Nanobody edits against a fungal malate dehydrogenase

The target is malate dehydrogenase from Dothideomycetes, possibly a single domain of it: MRIAVSGDHPTNKSPTALPSPAPGLALSHVAVGRGTQNYTCDLQNATATPAAIGAVATLFNVTCIAASAPDLLTKLPDIALNLPVPSTDNKANPAYQDMSGHHYFVDTKTPFFNMDTSLHQYGMGAFKKANASDAPSDAPLGQYGAGNGSVAWLKLDAKDSTGQIFQEVYRTNTAGGSPPEACTGMSEAFEVQYSAIYWLFERTA

The starting nanobody, numbered sequentially rather than by an antibody scheme: QVQLVESGGGLVQAEGSLRLSCLVSGDGFSEGPLGWYRQAPGKQREFVARIVGDKYIKYADSVRGRFTISKDNSKKTLYLQMGSLQPEDTAVYYCRLIVDRIYWGQGTQVTVSS

A model of the two together, with the target as the first chain:
């Protein structure tokens, strides 16, 4: 699936531009991700920064919004952050009809996108971080205006370029998700609510 | 509602074998990672094995070569075939699924006697 969306290059949305997509790729899917960033702390080292162990998120299709209403698109992460995550237990929820996949980590350092659902087979695969950029200074701090800030914007590259349909994924317009500066007072494991826009690129034929 | 129910635990002699099963009810079986974790008394829960889709399998170093993770999508069941069992493998074994959130089973006890 290829989407010819004007202005679909995400590099102009962060304080430091992320690199452009590699030549020969086209934007094929845009999603809002809503879920948690997950962390661990070594309780014997309370002054250390919490260790990130990955995200768990549900992805909702916003490809048409990205094409026709880009100003609305940029507002969706903050809106989604302040709503409950639609669960697989509540398939009557209208948002579930737009669910386009799931994002999680297959180990503490390997993001994975599964865009195969009961309704479509868009592909799945593992990725690796290629670049990061700080979220804008006005990014939402967390739910209801509280929290420790937004996680970085990312460019991710496919780990198995020949075996995966999606070659590059951008995470942009992040809202929330950052942990406190130190493990002081934290549990061994905890979650921080977040949302973001995900841009999924695949090869042109 | 997603629920995970483990079975197949029990008492086995060292060098023996067991097969654990995890039946997943509800949605999500084919959409997220499925895995096995274990917790010995007084210790932290630790990773044993994970499968994502049908392609991405990983094992903890301590079980590589002895344990095999697999699944049957039609039965919504995850398996752990455990061979060459040692007393150090004694633990409660838990099934885990990640989809919209992290789901855990209630666990099944495996006891390996010398």
């Amino acid at each position: 699936m290829r989407i010819a969306v004007s202005g679909d290059h995400p590099t102009n949305k962060s304080p430091t531009a992320l690199p452009s997509p590699a030549p020969g790729l086209a934007l094929s899917h845009v999603a809002v991700g809503r879920g948690t960033q997950n962390y661990t702390c070594d309780l014997q080292n309370a002054t250390a920064t919490p260790a990130a162990i990955g995200a768990v998120a549900t992805l909702f299709n916003v490809t048409c919004i990205a094409a026709s209403a880009p100003d609305l698109l940029t507002k969706l992460p903050d809106i989604a952050l302040n709503l409950p995550v639609p669960s697989t237990d509540n398939k009557a929820n209208p948002a579930y009809q737009d669910m386009s996949g799931h994002h999680y980590f297959v180990d503490t350092k390997t993001p994975f996108f599964n865009m195969d659902t009961s309704l479509h087979q868009y592909g799945m695969g593992a990725f690796k971080k290629a670049n990061a950029s700080d979220a804008p200074s006005d990014a939402p701090l967390g739910q209801y205006g509280a929290g420790n800030g937004s996680v970085a914007w990312l460019k991710l590259d496919a780990k198995d370029s020949t075996g995966q349909i999606f070659q590059e994924v951008y995470r942009t317009n992040t809202a929330g998700g950052s942990p406190p500066e130190a493990c002081t007072g934290m549990s061994e494991a905890f979650e921080v609510q977040y949302s973001a826009i995900y841009w999924l690129f695949e090869r042109t034929a | 509602q997603v629920q995970l129910v483990e079975s197949g635990g029990g008492l086995v002699q060292a060098e023996g074998s067991l097969r654990l099963s995890c039946l997943v009810s509800g949605d999500g079986f084919s959409e997220g990672p499925l895995g096995w974790y274990r917790q010995a008394p007084g210790k932290q829960r630790e990773f044993v094995a994970r499968i994502v889709g049908d392609k991405y399998i990983k094992y903890a170093d301590s079980v590589r070569g002895r344990f095999t993770i697999s699944k049957d999508n039609s039965k919504k069941t995850l398996y752990l075939q455990m061979g060459s069992l040692q007393p150090e493998d004694t633990a409660v074994y838990y099934c885990r699924l990640i989809v919209d959130r992290i789901y855990w089973g209630q666990g099944t006890q495996v006891t390996v006697s010398s």

All structures and effects on binding described here are a model's predictions, not measurements.

1. The first edit is R50S, in CDR2 of the binder. R50 lies against target V106 and hydrogen bonds to its backbone. With serine, predicted affinity is much higher, and this design becomes the reference. S50 keeps the backbone bond while the nanobody settles into a new pose. Binder F47 and K58 now reach target D107, and binder E31 trades its contact with target H102 for a salt bridge to target K91. A likely reading is that the small side chain supplies the hydrogen bond without the bulk that held its neighbours away from the target.

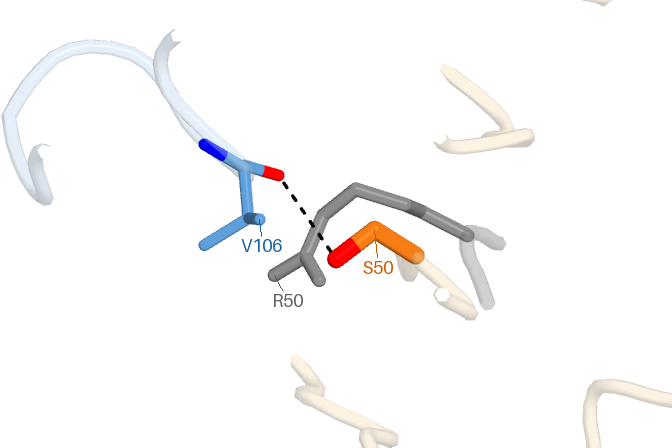
R50S beside target V106, with the old side chain in gray, the new one in orange and the target in blue. Throughout, dashed lines are the polar contacts of just the one model drawn; a bond that most other predictions lack is treated as absent in the text.

2. Next is I98H in CDR3, where the isoleucine rests on target V56 and Y104. The model finds this variant far less likely to bind, so I98 stays. Histidine touches the same residues, but binder R96 loses its hydrogen bond to the backbone of target F105. This hydrophobic patch probably suits a branched aliphatic side chain better than a flat, polar ring.

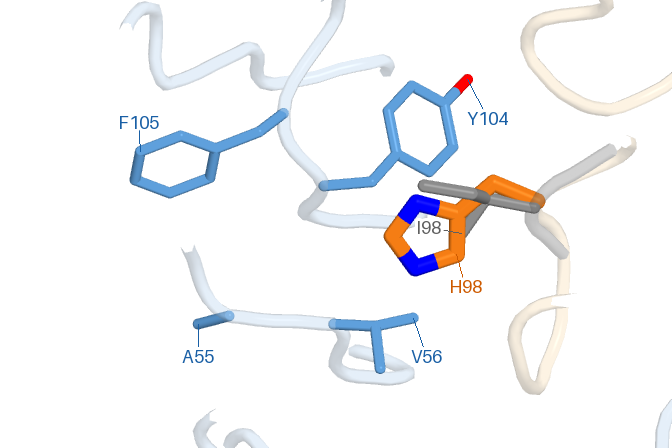
I98H with target A55, V56, Y104 and F105.

3. Y56M replaces a CDR2 tyrosine that sits against target F112. Predicted affinity drops sharply, and the edit is discarded. Methionine still reaches F112, so the contacts alone do not explain the drop. In this pose, a rigid aromatic ring may fit against the phenylalanine better than a flexible chain.

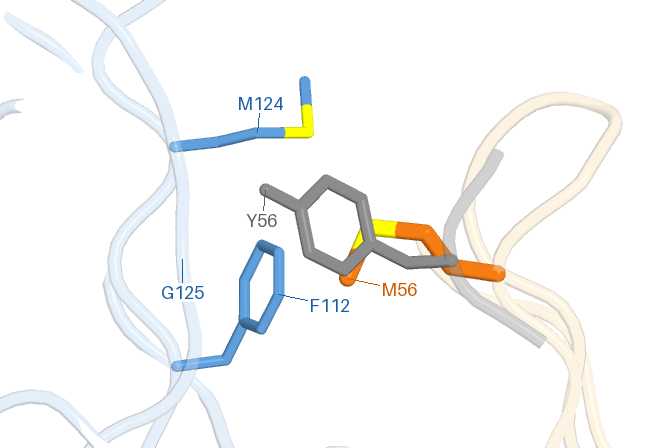
Y56M with target F112, M124 and G125.

4. R101G removes a CDR3 arginine that only grazes target V56. Predicted affinity is essentially unchanged, and the reference keeps R101. Glycine makes no lasting contact, and the salt bridge from binder E31 to target K91 disappears. Neither that bridge nor the arginine seems to contribute much here.

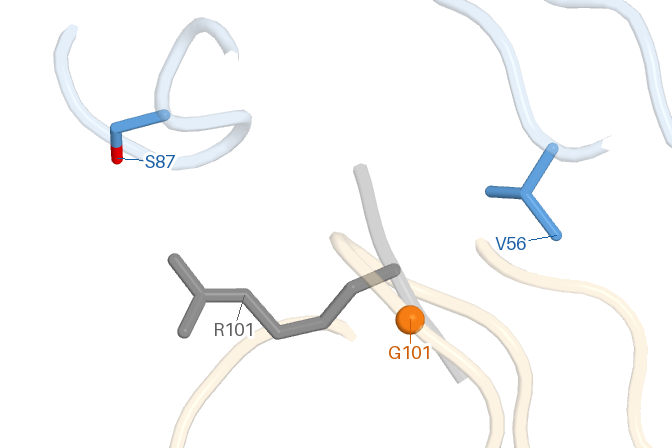
R101G with target V56 and S87.

5. S50K puts a lysine in place of the serine bonded to the backbone of target V106. By the model, binding becomes much less likely, and S50 is retained. Lysine loses the bond and merely brushes target V106 and D107. The pose moves, taking binder F47 off D107 and breaking a hydrogen bond from binder K58 to target T110. As with the original arginine, a long cationic side chain seems to fit poorly, even with an aspartate nearby.

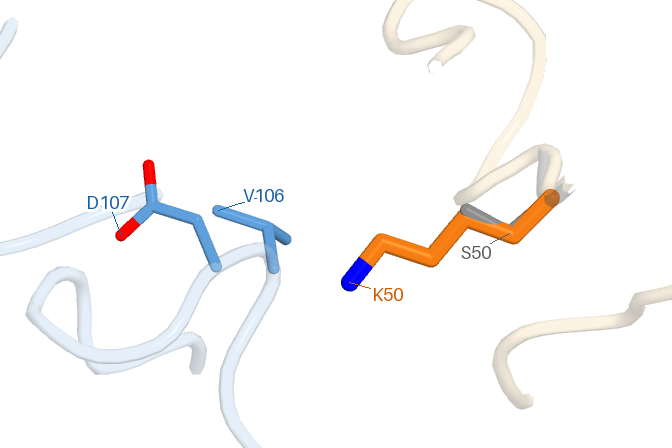
S50K with target V106 and D107, the old binder superimposed on the new pose.

6. R96K alters the CDR3 arginine that hydrogen bonds to the backbone of target F105. The model sees little difference in the likelihood of binding, and the edit is not adopted. Lysine has no stable target contact, and the bridge from binder E31 to target K91 goes again. Since the F105 bond appears dispensable, its loss is unlikely to explain step 2 by itself.

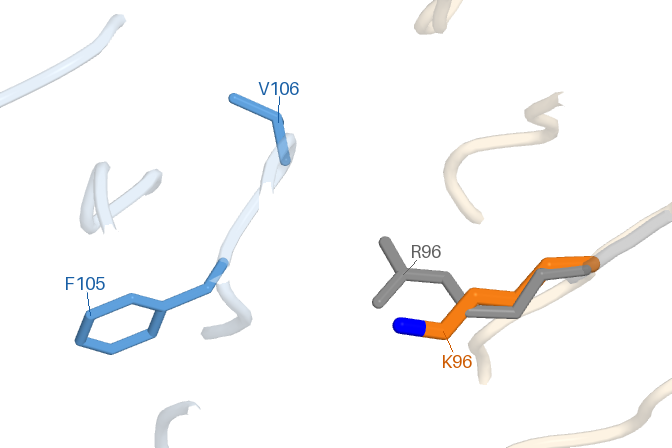
R96K with target F105 and V106.

7. The edit here is K58N in CDR2. K58 forms a salt bridge with target D107 and a hydrogen bond with T110, while sitting near the like charge of target K159. Predicted affinity holds about level, so K58 remains. Asparagine gives up those interactions and only skims target V106. Relief from the repulsion may offset the lost bonds, or these polar contacts may simply be worth little.

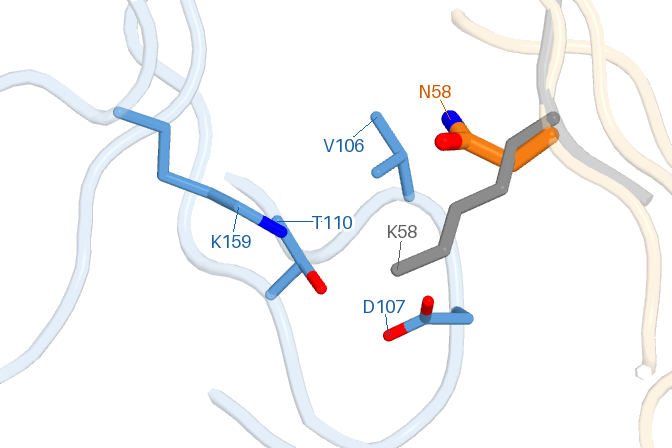
K58N with target V106, D107, T110 and K159.

8. S50Y swaps the serine, with its bond to the target V106 backbone, for an aromatic residue. Predicted affinity is lower, and the reference stands. Tyrosine leans on V106 without making the bond, while binder F47 and K58 stop packing against target D107. Arginine, lysine and tyrosine all trail serine, which points to size as the shared problem.

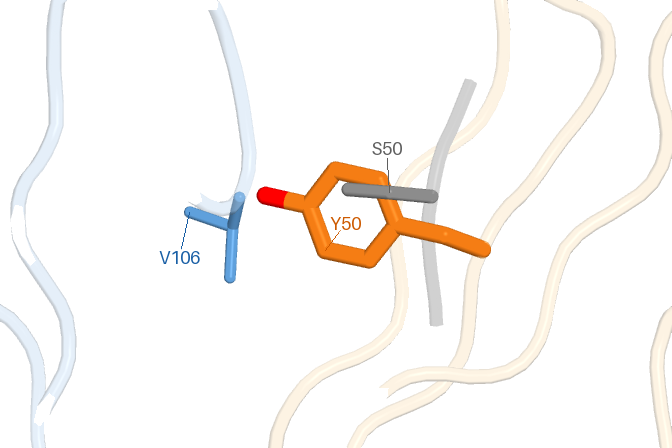
S50Y with target V106.

9. Y56R changes the tyrosine on target F112 to arginine. The result is far less likely to bind, by the model, and is set aside. Arginine still contacts F112, but the hydrogen bonds from binder K58 to target T110 and from binder R96 to target F105 are lost. Like methionine, it probably cannot reproduce the fit of the ring, and it also brings a charge to a nonpolar surface.

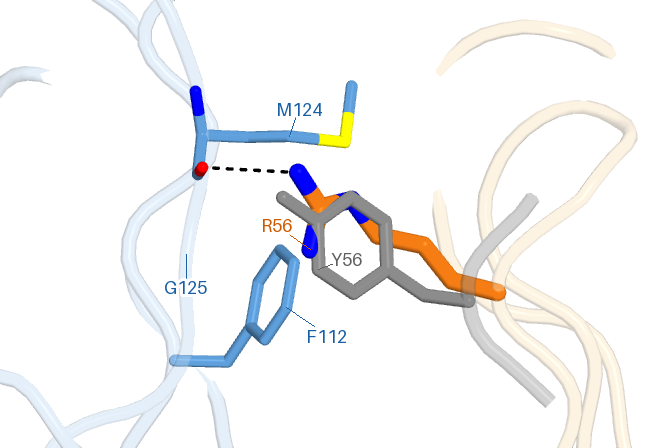
Y56R with target F112, M124 and G125.

10. D100Y edits a CDR3 aspartate that rests against target T88. Predicted affinity rises, making R50S/D100Y the reference. The tyrosine spreads across target P86, S87, T88, Y96 and H102. The pose also shifts: binder framework residues Y37, Q44 and R45 meet target T108, A51 and T40, respectively, while binder V52 leaves target F112. The gain plausibly comes from a broad ring covering surface that a short, charged side chain could not.

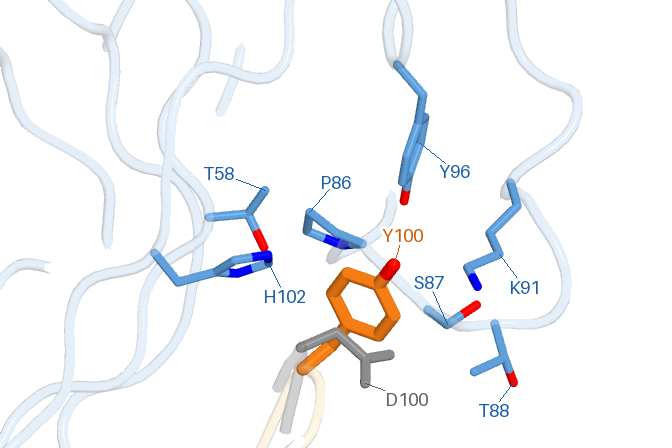
D100Y with target T58, P86, S87, T88, K91, Y96 and H102.

11. Y56L is made on this new reference, where the tyrosine touches target V106 and F112. The model rates binding as less likely, so Y56 is kept. Leucine finds no consistent contact, and the nanobody moves, losing the framework contacts gained in step 10 as binder D27 pairs with target K91. The shorter side chain apparently cannot reach the target from this arrangement.

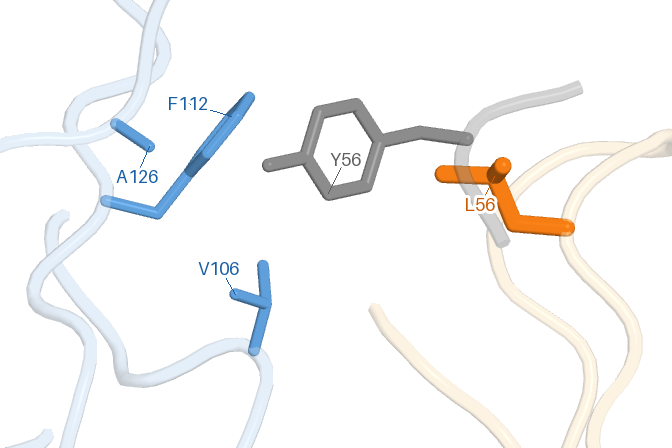
Y56L with target V106, F112 and A126.

12. P33M, in CDR1, replaces a proline lying on target Y104. This gives higher predicted affinity, and R50S/D100Y/P33M becomes the reference. Methionine covers both target Y104 and V106. In the adjusted pose, binder E31 meets target H102 and makes a backbone hydrogen bond with Y104, and binder D27 touches target T88. Longer reach over the hydrophobic strand is a likely cause, though removing proline may also free the loop. The framework contacts from step 10 vanish, so they do not look essential.

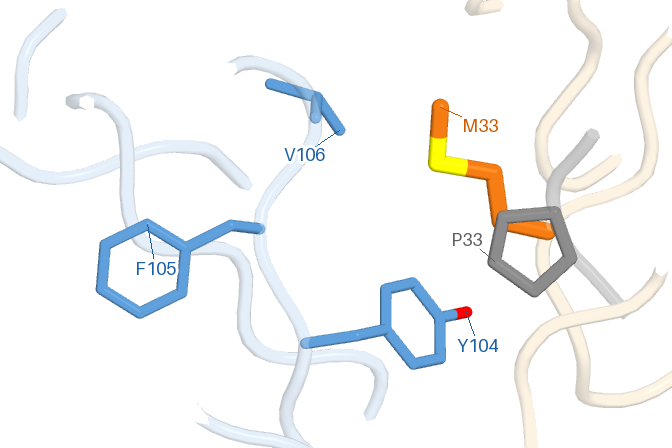
P33M with target Y104, F105 and V106.

13. G26D adds a side chain to a CDR1 glycine that hardly meets target T88. There is no clear change in predicted affinity, and G26 stays. The aspartate packs against T88 and hydrogen bonds to it, and binder E31 gains contacts with target H102, T117 and S118. However, binder D27 lets go of T88. One aspartate may just be standing in for the other, with the extra polar bonds offering little over bonds to water.

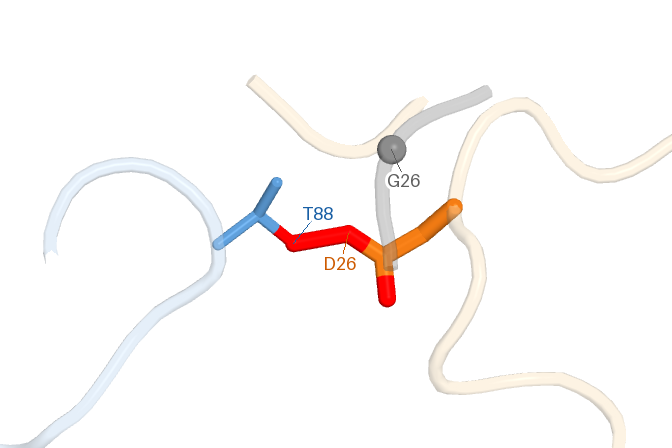
G26D with target T88.

14. M33H exchanges the methionine spanning target Y104 and V106 for histidine. The design is about as likely to bind as before, by the model, and M33 is retained. Histidine covers the same residues, and binder E31 adds a hydrogen bond to target H102. Both side chains reach V106 where proline does not, suggesting that reach matters more here than exact chemistry.

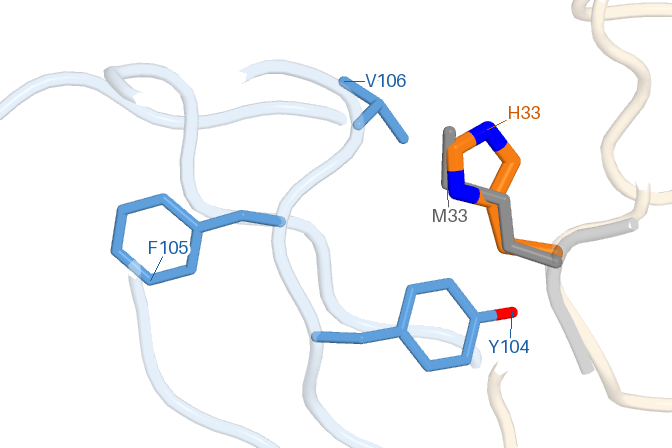
M33H with target Y104, F105 and V106.

15. Y56L is tried on the current reference, where the tyrosine lies against target F112 and M124 and hydrogen bonds to the M124 backbone. Predicted affinity stays roughly the same, and the reference is unchanged. Leucine cannot make the hydrogen bond, but it stays in contact with both residues, unlike in step 11. The pose adopted with P33M probably brings this patch within its reach, so an edit's effect can depend on the rest of the design.

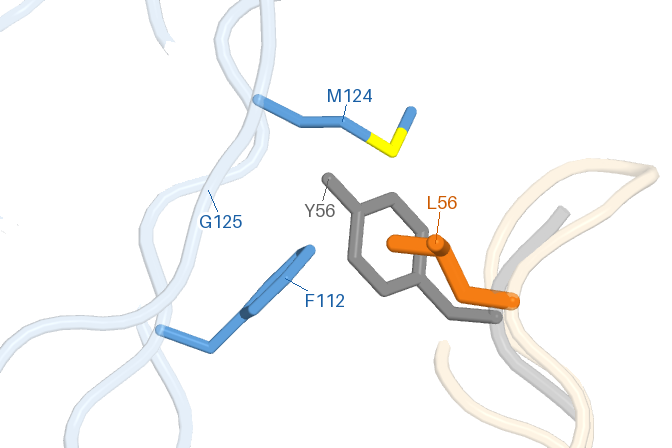
Y56L with target F112, M124 and G125.

The best design overall is P33M/R50S/D100Y, with much higher predicted affinity than the start and a confidently modelled interface: QVQLVESGGGLVQAEGSLRLSCLVSGDGFSEGMLGWYRQAPGKQREFVASIVGDKYIKYADSVRGRFTISKDNSKKTLYLQMGSLQPEDTAVYYCRLIVYRIYWGQGTQVTVSS

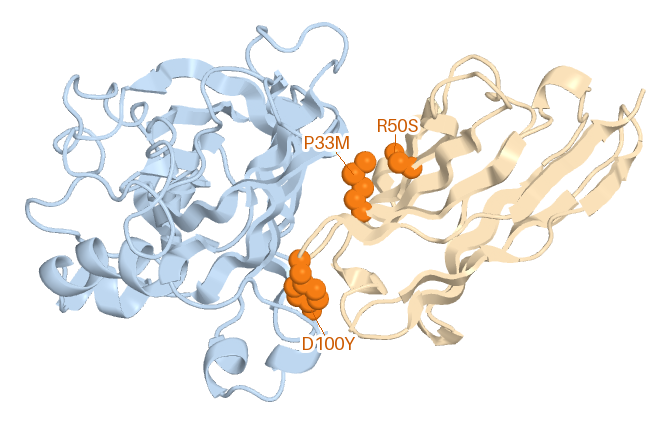
The final complex, with the target in pale blue, the binder in pale orange and the side chains that differ from the start as orange spheres.

For this target, the predictions favor close packing over the strand surface formed by V56, H102, Y104, V106 and F112. On the binder, that means a branched hydrophobic residue at 98 against target V56 and Y104, and a side chain at 33, methionine or histidine, that spans target Y104 and V106. A broad aromatic ring at binder 100 suits target P86, S87 and H102. Tyrosine is the most dependable choice at binder 56 against target F112, with leucine matching it only in the final pose. Binder 50 does best with a small residue such as serine.

The predictions argue against bulky side chains at binder 50, histidine at 98, and methionine or arginine at 56, at least in the poses tested. Polar contacts at binder 26, 58 and 96 can be gained or lost with little modelled effect, so fit to the hydrophobic surface looks more valuable than extra hydrogen bonds or salt bridges.